# Designing an antibody Fv against a 2Fe-2S domain protein

The target is a 2Fe-2S iron-sulfur cluster binding domain-containing protein from Burkholderiales.

Target sequence: MPGSSPTPLVSDQTSGSDSGHRVFTARVERADLSFEAPASVPLLQAAELAGLALRNSCRNGTCRTCLCQLVSGEVVYRVEWPGLSAEEKQQGYILPCVAHPSSDLVIRLPA

Its site combines a charged stretch from Arg27 to Asp32, a strand from Leu67 to Ser72, the C-terminal residues Arg108 to Ala111, and nearby Arg55, Gln91 and Tyr93.

Starting Fv: VH: EVKLEESGGGLVQPGGSMKLSCAASGFTFSEYTMDWVRQSPEKGLEWVAEIWPKKTPPAIHYAESVKGRFTVSRDDSKSSVYLQMNSLRAEDTGIYYCSGDSFKYWGQGTLVTVSA VL: QVVLTQSPGIMSASPGEKVTITCSASSSVLFMYWFQQKPGTSPKLWIYSTNKLASGVPARFRGSGSGTSYSLTISRMEAEDAATYYCQQFDFYSVTFGGGTKLEIK

Structure prediction before any mutation:
Amino acid sequence: MPGSSPTPLVSDQTSGSDSGHRVFTARVERADLSFEAPASVPLLQAAELAGLALRNSCRNGTCRTCLCQLVSGEVVYRVEWPGLSAEEKQQGYILPCVAHPSSDLVIRLPA
Amino acid sequence: EVKLEESGGGLVQPGGSMKLSCAASGFTFSEYTMDWVRQSPEKGLEWVAEIWPKKTPPAIHYAESVKGRFTVSRDDSKSSVYLQMNSLRAEDTGIYYCSGDSFKYWGQGTLVTVSA
Amino acid sequence: QVVLTQSPGIMSASPGEKVTITCSASSSVLFMYWFQQKPGTSPKLWIYSTNKLASGVPARFRGSGSGTSYSLTISRMEAEDAATYYCQQFDFYSVTFGGGTKLEIK
Repeated sequence: MPGSSPTPLVSDQTSGSDSGHRVFTARVERADLSFEAPASVPLLQAAELAGLALRNSCRNGTCRTCLCQLVSGEVVYRVEWPGLSAEEKQQGYILPCVAHPSSDLVIRLPA
Repeated sequence: EVKLEESGGGLVQPGGSMKLSCAASGFTFSEYTMDWVRQSPEKGLEWVAEIWPKKTPPAIHYAESVKGRFTVSRDDSKSSVYLQMNSLRAEDTGIYYCSGDSFKYWGQGTLVTVSA
Repeated sequence: QVVLTQSPGIMSASPGEKVTITCSASSSVLFMYWFQQKPGTSPKLWIYSTNKLASGVPARFRGSGSGTSYSLTISRMEAEDAATYYCQQFDFYSVTFGGGTKLEIK
């Protein structure tokens, strides 16, 4: 009998997070375009999966190439220091390469 | 049906003040960005200001030509947007439109004439 | 600050004629928007996101372009298409319009 490593009945997966597994909707203002935006992935990745090519380069929040505006909704950052000041975040700037949705979103792309 | 109706225009002297109002109906006003756009023979269509939905305080942006002189505000309970214009100049003369949902909806405009 | 230059400023077309109006941007833009305006009325959104027709716009209209060069095309001119057409773009904090193209029916 070959070694059957039990895939153990290991610990059930507890999902105590409220919005961490939610899937939100992101709408691109003026483009009549919406896409699914899971809280678990960066917004840039969600847009790419939906076939929307956003500007990007570093994908780590430092170069600001992916910069866009958040007209409505909320995002959170998993990185401690995204390339945005607190004032810029309050003014609606986001970095989709490192921003995760925490609600339904309305975004605006640059020219 | 969606309706936007501007009011408050008229004749004003240079350096004067005027407040425009725009009453909206037929859509969920509180969910949408509202804009002011003006039109004159000399400059054509010229964007003036925007005010975003749902934030407290609201995010507001102005054209450079009016920054510091004009103030936009909104009252979602009245489905209305306002444009306070101070230190008016002759070049501010034009028809002022309010517009909603990224320029999808337009009012009929109100004429502002700045003349001595 | 993106400057939009429309060409021509004025043109005439006979019924059934193909019409092309151009809009040149001083720097690259992602999307172009077009508005139709008739005398005594406000502008109407006509084409959005470069190539999508607004509600109620006849299928003979088409938008196209990318980068710095965009156009509005009418495959077959109708009398009701006589109007002024404006292109528009917006950046984060600014919106600019072209100077307009007045299209007249011959």

Binder residues are marked HC (heavy chain) or LC (light chain) and numbered sequentially along each chain; unmarked residues are the target's. All structures and effects on binding come from computer prediction, not laboratory measurement. Each variant is made from, and compared with, the best design so far, called the template.

## Around the charged stretch and the strand

Problem: What does LC Y48R/F92Y do, in the framework and CDR-L3?

Solution: It is predicted to weaken binding. LC Arg48 trades a hydrogen bond to Asp32 for a salt bridge. LC Tyr92 hydrogen-bonds to the Leu67 backbone but lacks the phenylalanine's backbone bond to Gln69. The new polar contacts may not repay the cost of shedding water.

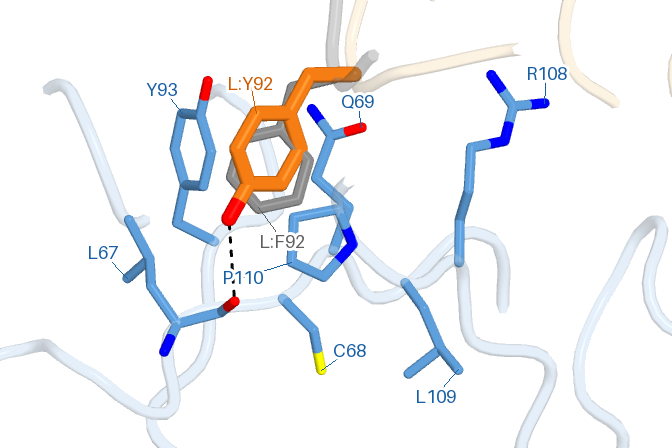
LC F92Y near Leu67, Gln69 and Tyr93, with the old side chain gray, the new one orange and target residues blue. Each close-up shows one of several predicted models, with close polar atoms joined by dashes; the text counts only contacts that most of the models share.

Problem: How does HC T33G/LC V29N, in CDR-H1 and CDR-L1, fare?

Solution: The modelled interface deteriorates sharply, and no reliable pose emerges. In the template, HC Thr33 hydrogen-bonds to Glu29 and LC Val29 rests against Ala111. Glycine lacks the hydroxyl and asparagine is polar, so either could be responsible.

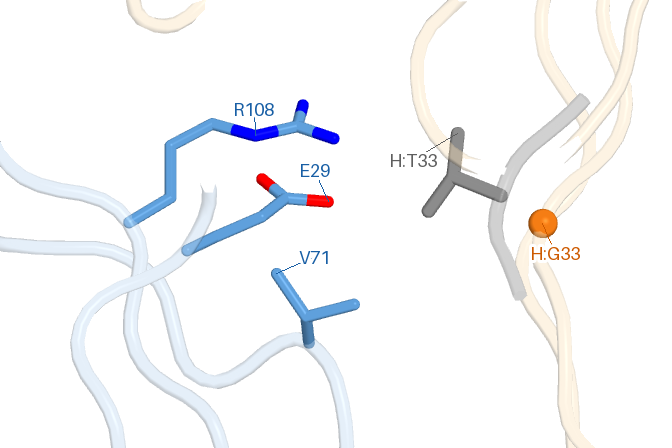
HC T33G with Glu29, Val71 and Arg108.

Problem: What follows from LC S49Y/K52H in CDR-L2?

Solution: The pair is predicted to be neutral, and the template stays. Both original residues only graze the target. LC Tyr49 now lies against Ala31, while LC His52 finds no lasting contact, suggesting a tolerant edge.

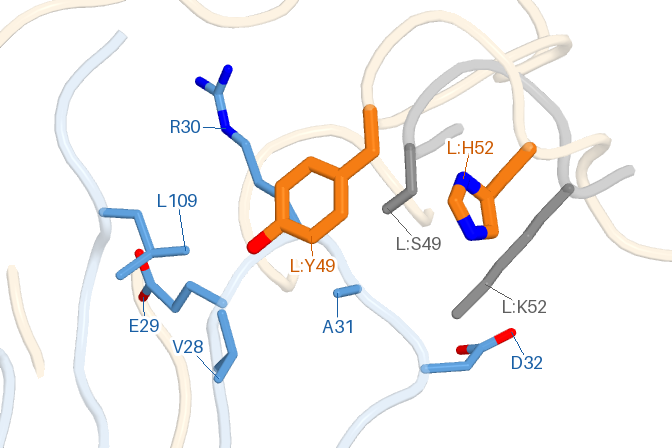
LC S49Y/K52H beside Arg30, Ala31 and Asp32.

Problem: What about larger rings in CDR-H3 and CDR-L1, with HC F103W/LC F31W?

Solution: They are predicted to be harmless, though no advance on the template. HC Trp103 leans on Arg30 as phenylalanine does, and LC Trp31 makes fuller contact with Ala31 and Leu109. Extra surface apparently buys little here.

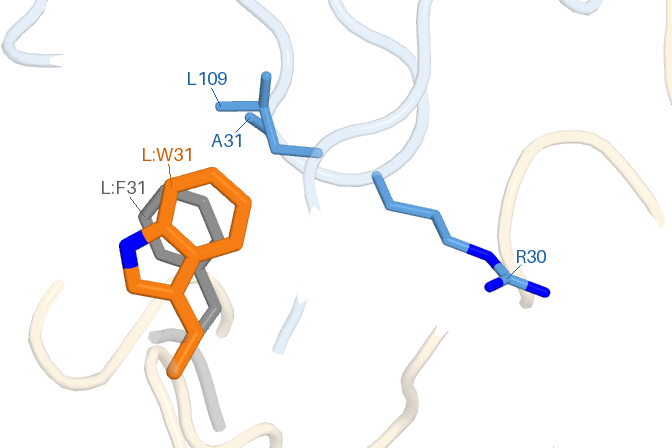
LC F31W with Arg30, Ala31 and Leu109.

Problem: How does HC W52R/F103I, in CDR-H2 and CDR-H3, compare?

Solution: It is predicted to strengthen binding and becomes the template. HC Trp52 lies across Gln69, Leu70 and Val71; arginine keeps the Val71 contact and hydrogen-bonds to Gln69, despite the like charge of nearby Arg108. HC Ile103 lets go of Arg30, while LC Phe92 gains Arg108 and LC Tyr93 engages Gln69. Better pairing around Gln69 may explain the gain, but neither replacement is tested alone.

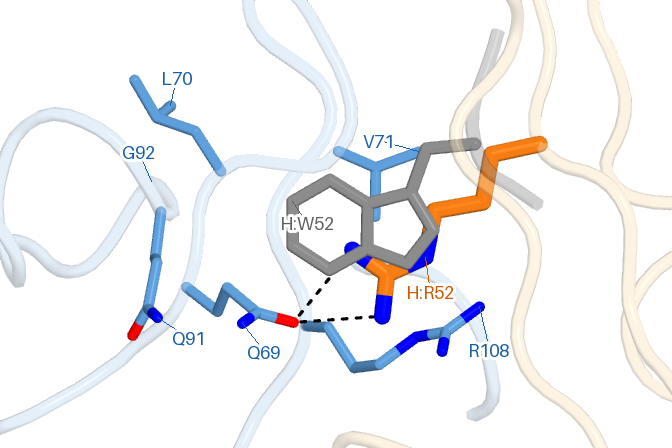
HC W52R with Gln69, Leu70, Val71 and Arg108.

## Around Glu29, Val71 and the C-terminus

Problem: What happens with HC T33Y/LC S28V, in CDR-H1 and CDR-L1?

Solution: The pair is predicted to be strongly deleterious, leaving the pose uncertain. LC Ser28 merely brushes Arg55 and Ala111, whereas HC Thr33 bonds to Glu29. With both glycine and tyrosine variants losing the pose, a small hydroxyl-bearing side chain probably matters at HC 33.

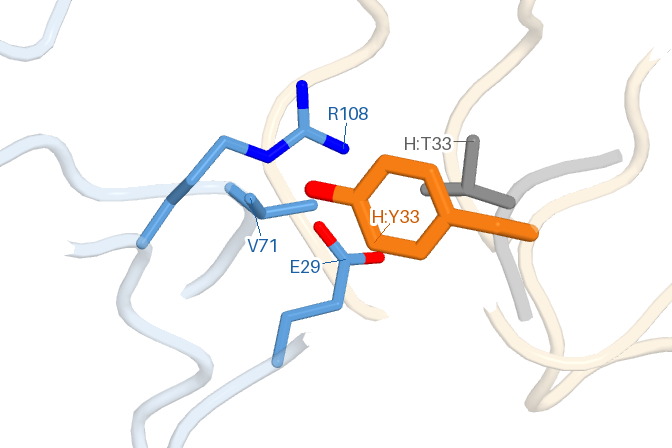
HC T33Y, laid onto the template's pose, with Glu29, Val71 and Arg108.

Problem: What does swapping side chains between CDR-L1 and CDR-L3, LC L30F/F90L, do?

Solution: It is predicted to impair binding. LC Phe30 keeps Arg55 and Pro110, loses Leu109 and gains a backbone hydrogen bond with Ala111. LC Leu90 still touches Arg30 and adds Arg108. These contacts do not explain the decline.

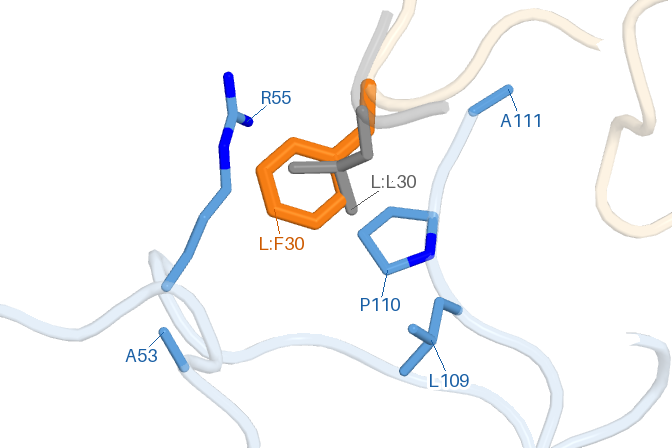
LC L30F with Arg55, Leu109, Pro110 and Ala111.

Problem: How does HC R52Y/LC L30V, in CDR-H2 and CDR-L1, perform?

Solution: The modelled interface deteriorates greatly. HC Tyr52 looks well placed, keeping Val71 and hydrogen-bonding to Gln69 and Arg108. However, the shorter LC Val30 trades Arg55, Leu109 and Pro110 for Ala111 alone, and CDR-L3 loses packing against Arg108 and Gln69. Those losses may outweigh the added bond.

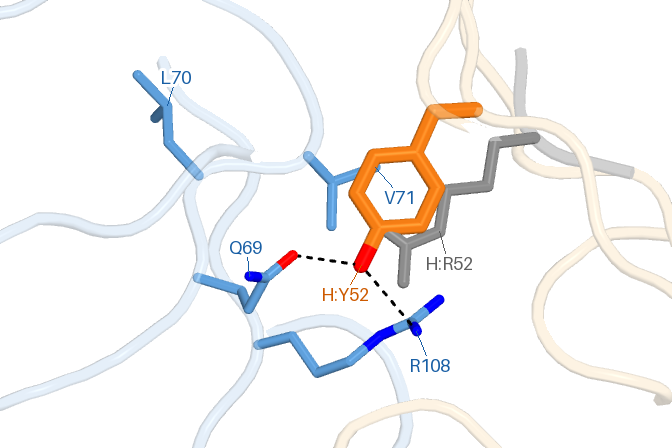
HC R52Y with Gln69, Val71 and Arg108.

Problem: And HC Y32H/R52K, in CDR-H1 and CDR-H2?

Solution: This variant is predicted to be very harmful. HC Lys52 retains the charge and the Gln69 bond but loses Val71, and HC His32 scarcely reaches Arg27, which the tyrosine lies against. HC Glu31 and LC Phe92 also lose backbone bonds to Arg27 and Arg108. Charge alone seems insufficient at HC 52, though the histidine may share the blame.

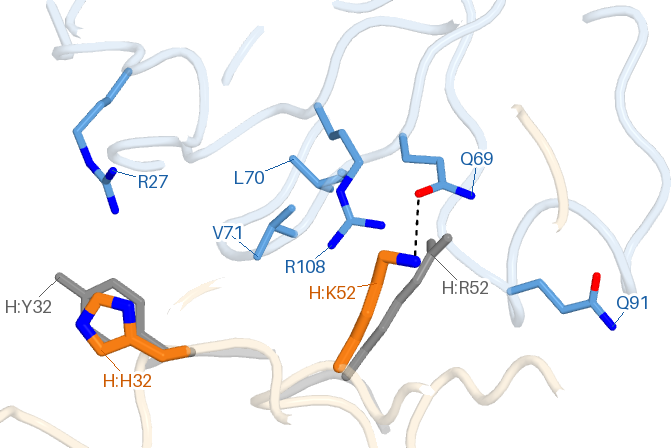
HC Y32H/R52K near Arg27, Gln69 and Val71, with the old binder laid onto the new pose.

Problem: What comes of LC L30I/F90E, in CDR-L1 and CDR-L3?

Solution: The modelled interface improves, and this variant becomes the template. LC Glu90 keeps the phenylalanine's packing against Arg30 and adds a salt bridge, despite nearby Glu29. Arg30 also gains HC Asp101 and HC Lys104 as partners, while its backbone loses LC Tyr33. LC Ile30 exchanges Leu109 for packing and a backbone bond with Ala111. Since LC Phe30 makes that bond too, the salt bridge is a likelier explanation, although it is not isolated.

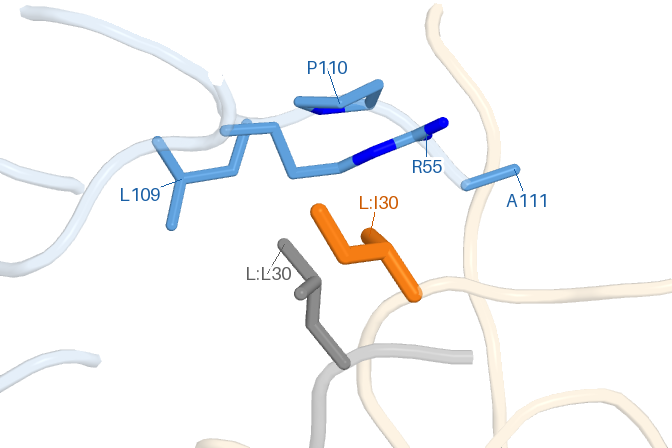
LC L30I with Arg55, Leu109, Pro110 and Ala111.

## CDR-L3 and the heavy-chain loops

Problem: What is the effect of LC D91N/Y93K in CDR-L3?

Solution: Binding is predicted to weaken. LC Asn91 leaves Ala111, and LC Lys93 only skims Gln91, abandoning the ring's packing and hydrogen bonds with Gln69 and the target's Tyr93. The pose shifts: CDR-H3 gains contacts with Glu29 and Arg30, but others with Val71 and Arg55 vanish. CDR-L3 may therefore help set the orientation.

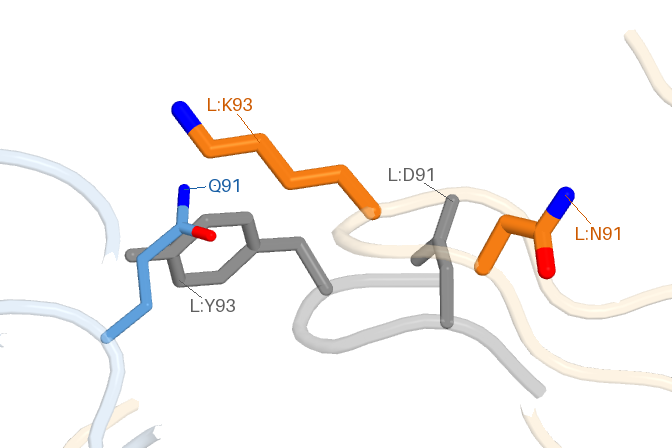
LC D91N/Y93K with Gln91, the old binder laid onto the new pose.

Problem: How do two tyrosine replacements, HC Y32F/LC Y93I, fare?

Solution: They are predicted to impair binding severely. HC Phe32 preserves the Arg27 contact, but LC Ile93 holds neither Gln69 nor the target's Tyr93, and LC Phe92 loses Arg108. The missing LC tyrosine is the more plausible cause.

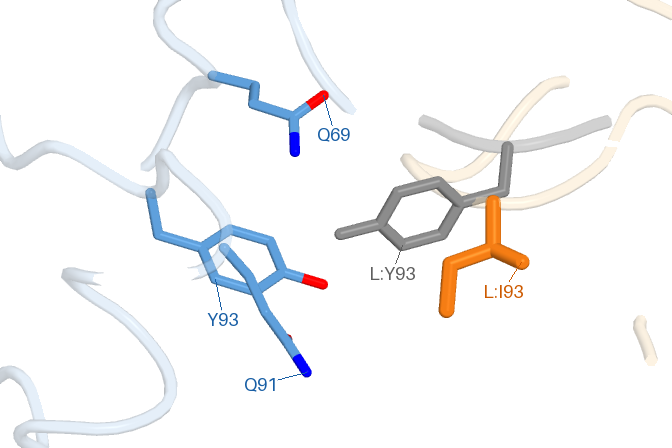
LC Y93I with the target's Gln69, Gln91 and Tyr93.

Problem: What does HC Y32N/D101E, in CDR-H1 and CDR-H3, bring?

Solution: The pair is predicted to be deleterious. HC Asn32 hardly meets Arg27, and HC Glu101 loses the aspartate's salt bridge to Arg27 and hydrogen bond to the Arg30 backbone. LC Tyr33 regains that backbone, but Arg27 loses two partners. An equal charge on a longer side chain seems not to substitute.

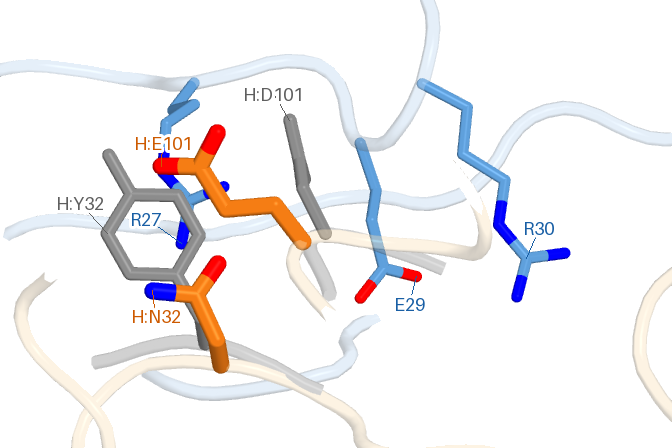
HC Y32N/D101E with Arg27, Glu29 and Arg30.

Problem: Where does HC R52I/LC Y93H, in CDR-H2 and CDR-L3, lead?

Solution: A large deterioration of the modelled interface follows. HC Ile52 keeps Val71 and LC His93 still hydrogen-bonds to the target's Tyr93, but neither bonds to Gln69. Losing both these partners probably contributes, as may lost backbone bonds to Arg27 and Ala111.

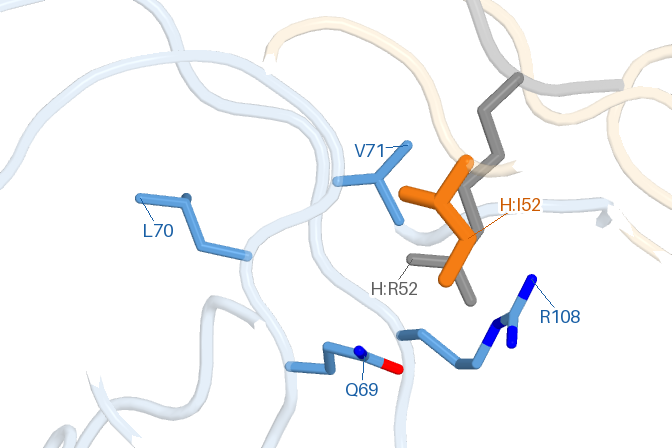
HC R52I with Gln69, Val71 and Arg108.

Problem: How does LC Q89R/F92N in CDR-L3 compare?

Solution: It is predicted to weaken binding greatly. LC 89 only grazes Ala111 either way. LC Phe92 nestles among Cys68, Gln69, Tyr93 and Arg108 to Pro110, whereas asparagine reaches only Tyr93. New hydrogen bonds elsewhere, to Arg108 and Gln91, apparently cannot replace that broad packing.

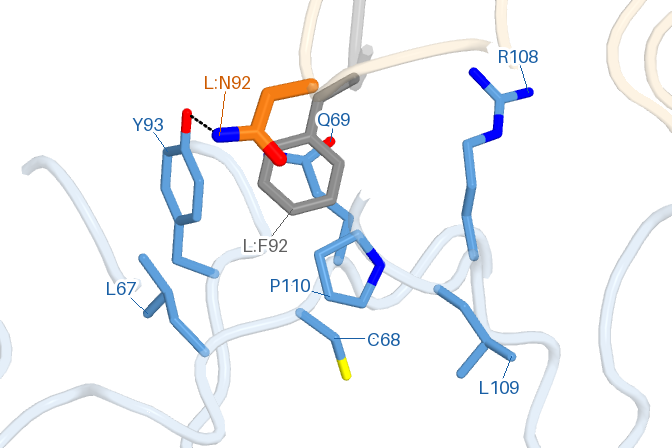
LC F92N with Cys68, Gln69, Tyr93, Arg108 and Pro110.

Problem: What results from LC I30Q/D91L, in CDR-L1 and CDR-L3?

Solution: The pair is predicted to be highly harmful. LC Leu91 touches Ala111 as aspartate does, but LC Gln30 keeps only Arg55, giving up Pro110 and Ala111. LC Phe92 also loses Cys68 and Gln69. A polar side chain at LC 30 may suit these nonpolar residues poorly.

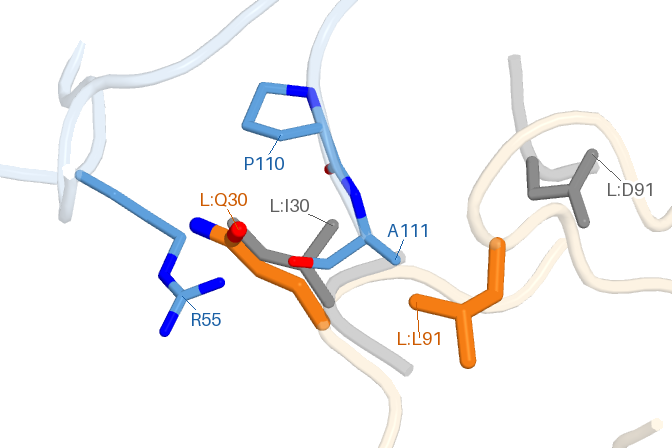
LC I30Q/D91L with Arg55, Pro110 and Ala111.

## The whole interface

The best design carries HC W52R/F103I and LC L30I/F90E. It is predicted to bind far better than the starting Fv, with moderate confidence in the modelled interface.

Final Fv: VH: EVKLEESGGGLVQPGGSMKLSCAASGFTFSEYTMDWVRQSPEKGLEWVAEIRPKKTPPAIHYAESVKGRFTVSRDDSKSSVYLQMNSLRAEDTGIYYCSGDSIKYWGQGTLVTVSA VL: QVVLTQSPGIMSASPGEKVTITCSASSSVIFMYWFQQKPGTSPKLWIYSTNKLASGVPARFRGSGSGTSYSLTISRMEAEDAATYYCQQEDFYSVTFGGGTKLEIK

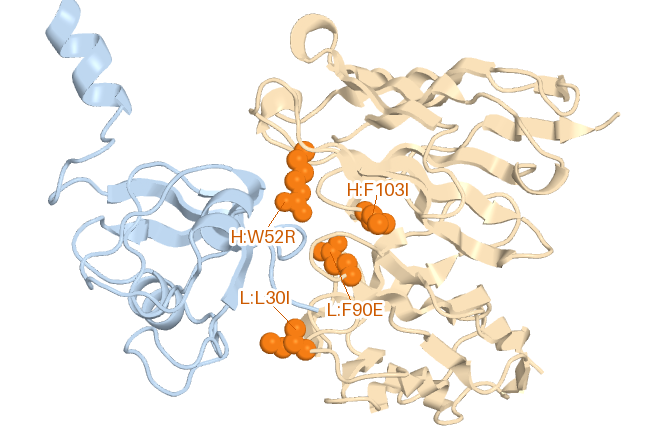
The final complex, with the target pale blue, the binder pale orange and side chains that differ from the start as orange spheres.

Because replacements come in pairs, preferences at single positions are inferences. Along the charged stretch, the predictions favor an aromatic ring at HC 32 and a short acid at HC 101 for Arg27, threonine at HC 33 for Glu29, and glutamate at LC 90 for Arg30. At the strand, they favor arginine at HC 52 and tyrosine at LC 93, each combining packing with a hydrogen bond to Gln69. Toward the C-terminus, they favor phenylalanine at LC 92 and a medium-sized hydrophobic side chain, such as isoleucine, at LC 30.

CDR-L2, LC 31 and HC 103 appear more tolerant. The predictions argue against removing or greatly enlarging the HC 33 side chain, making LC 30 or LC 92 polar, giving up the LC 93 tyrosine, and trading broad packing for an isolated hydrogen bond.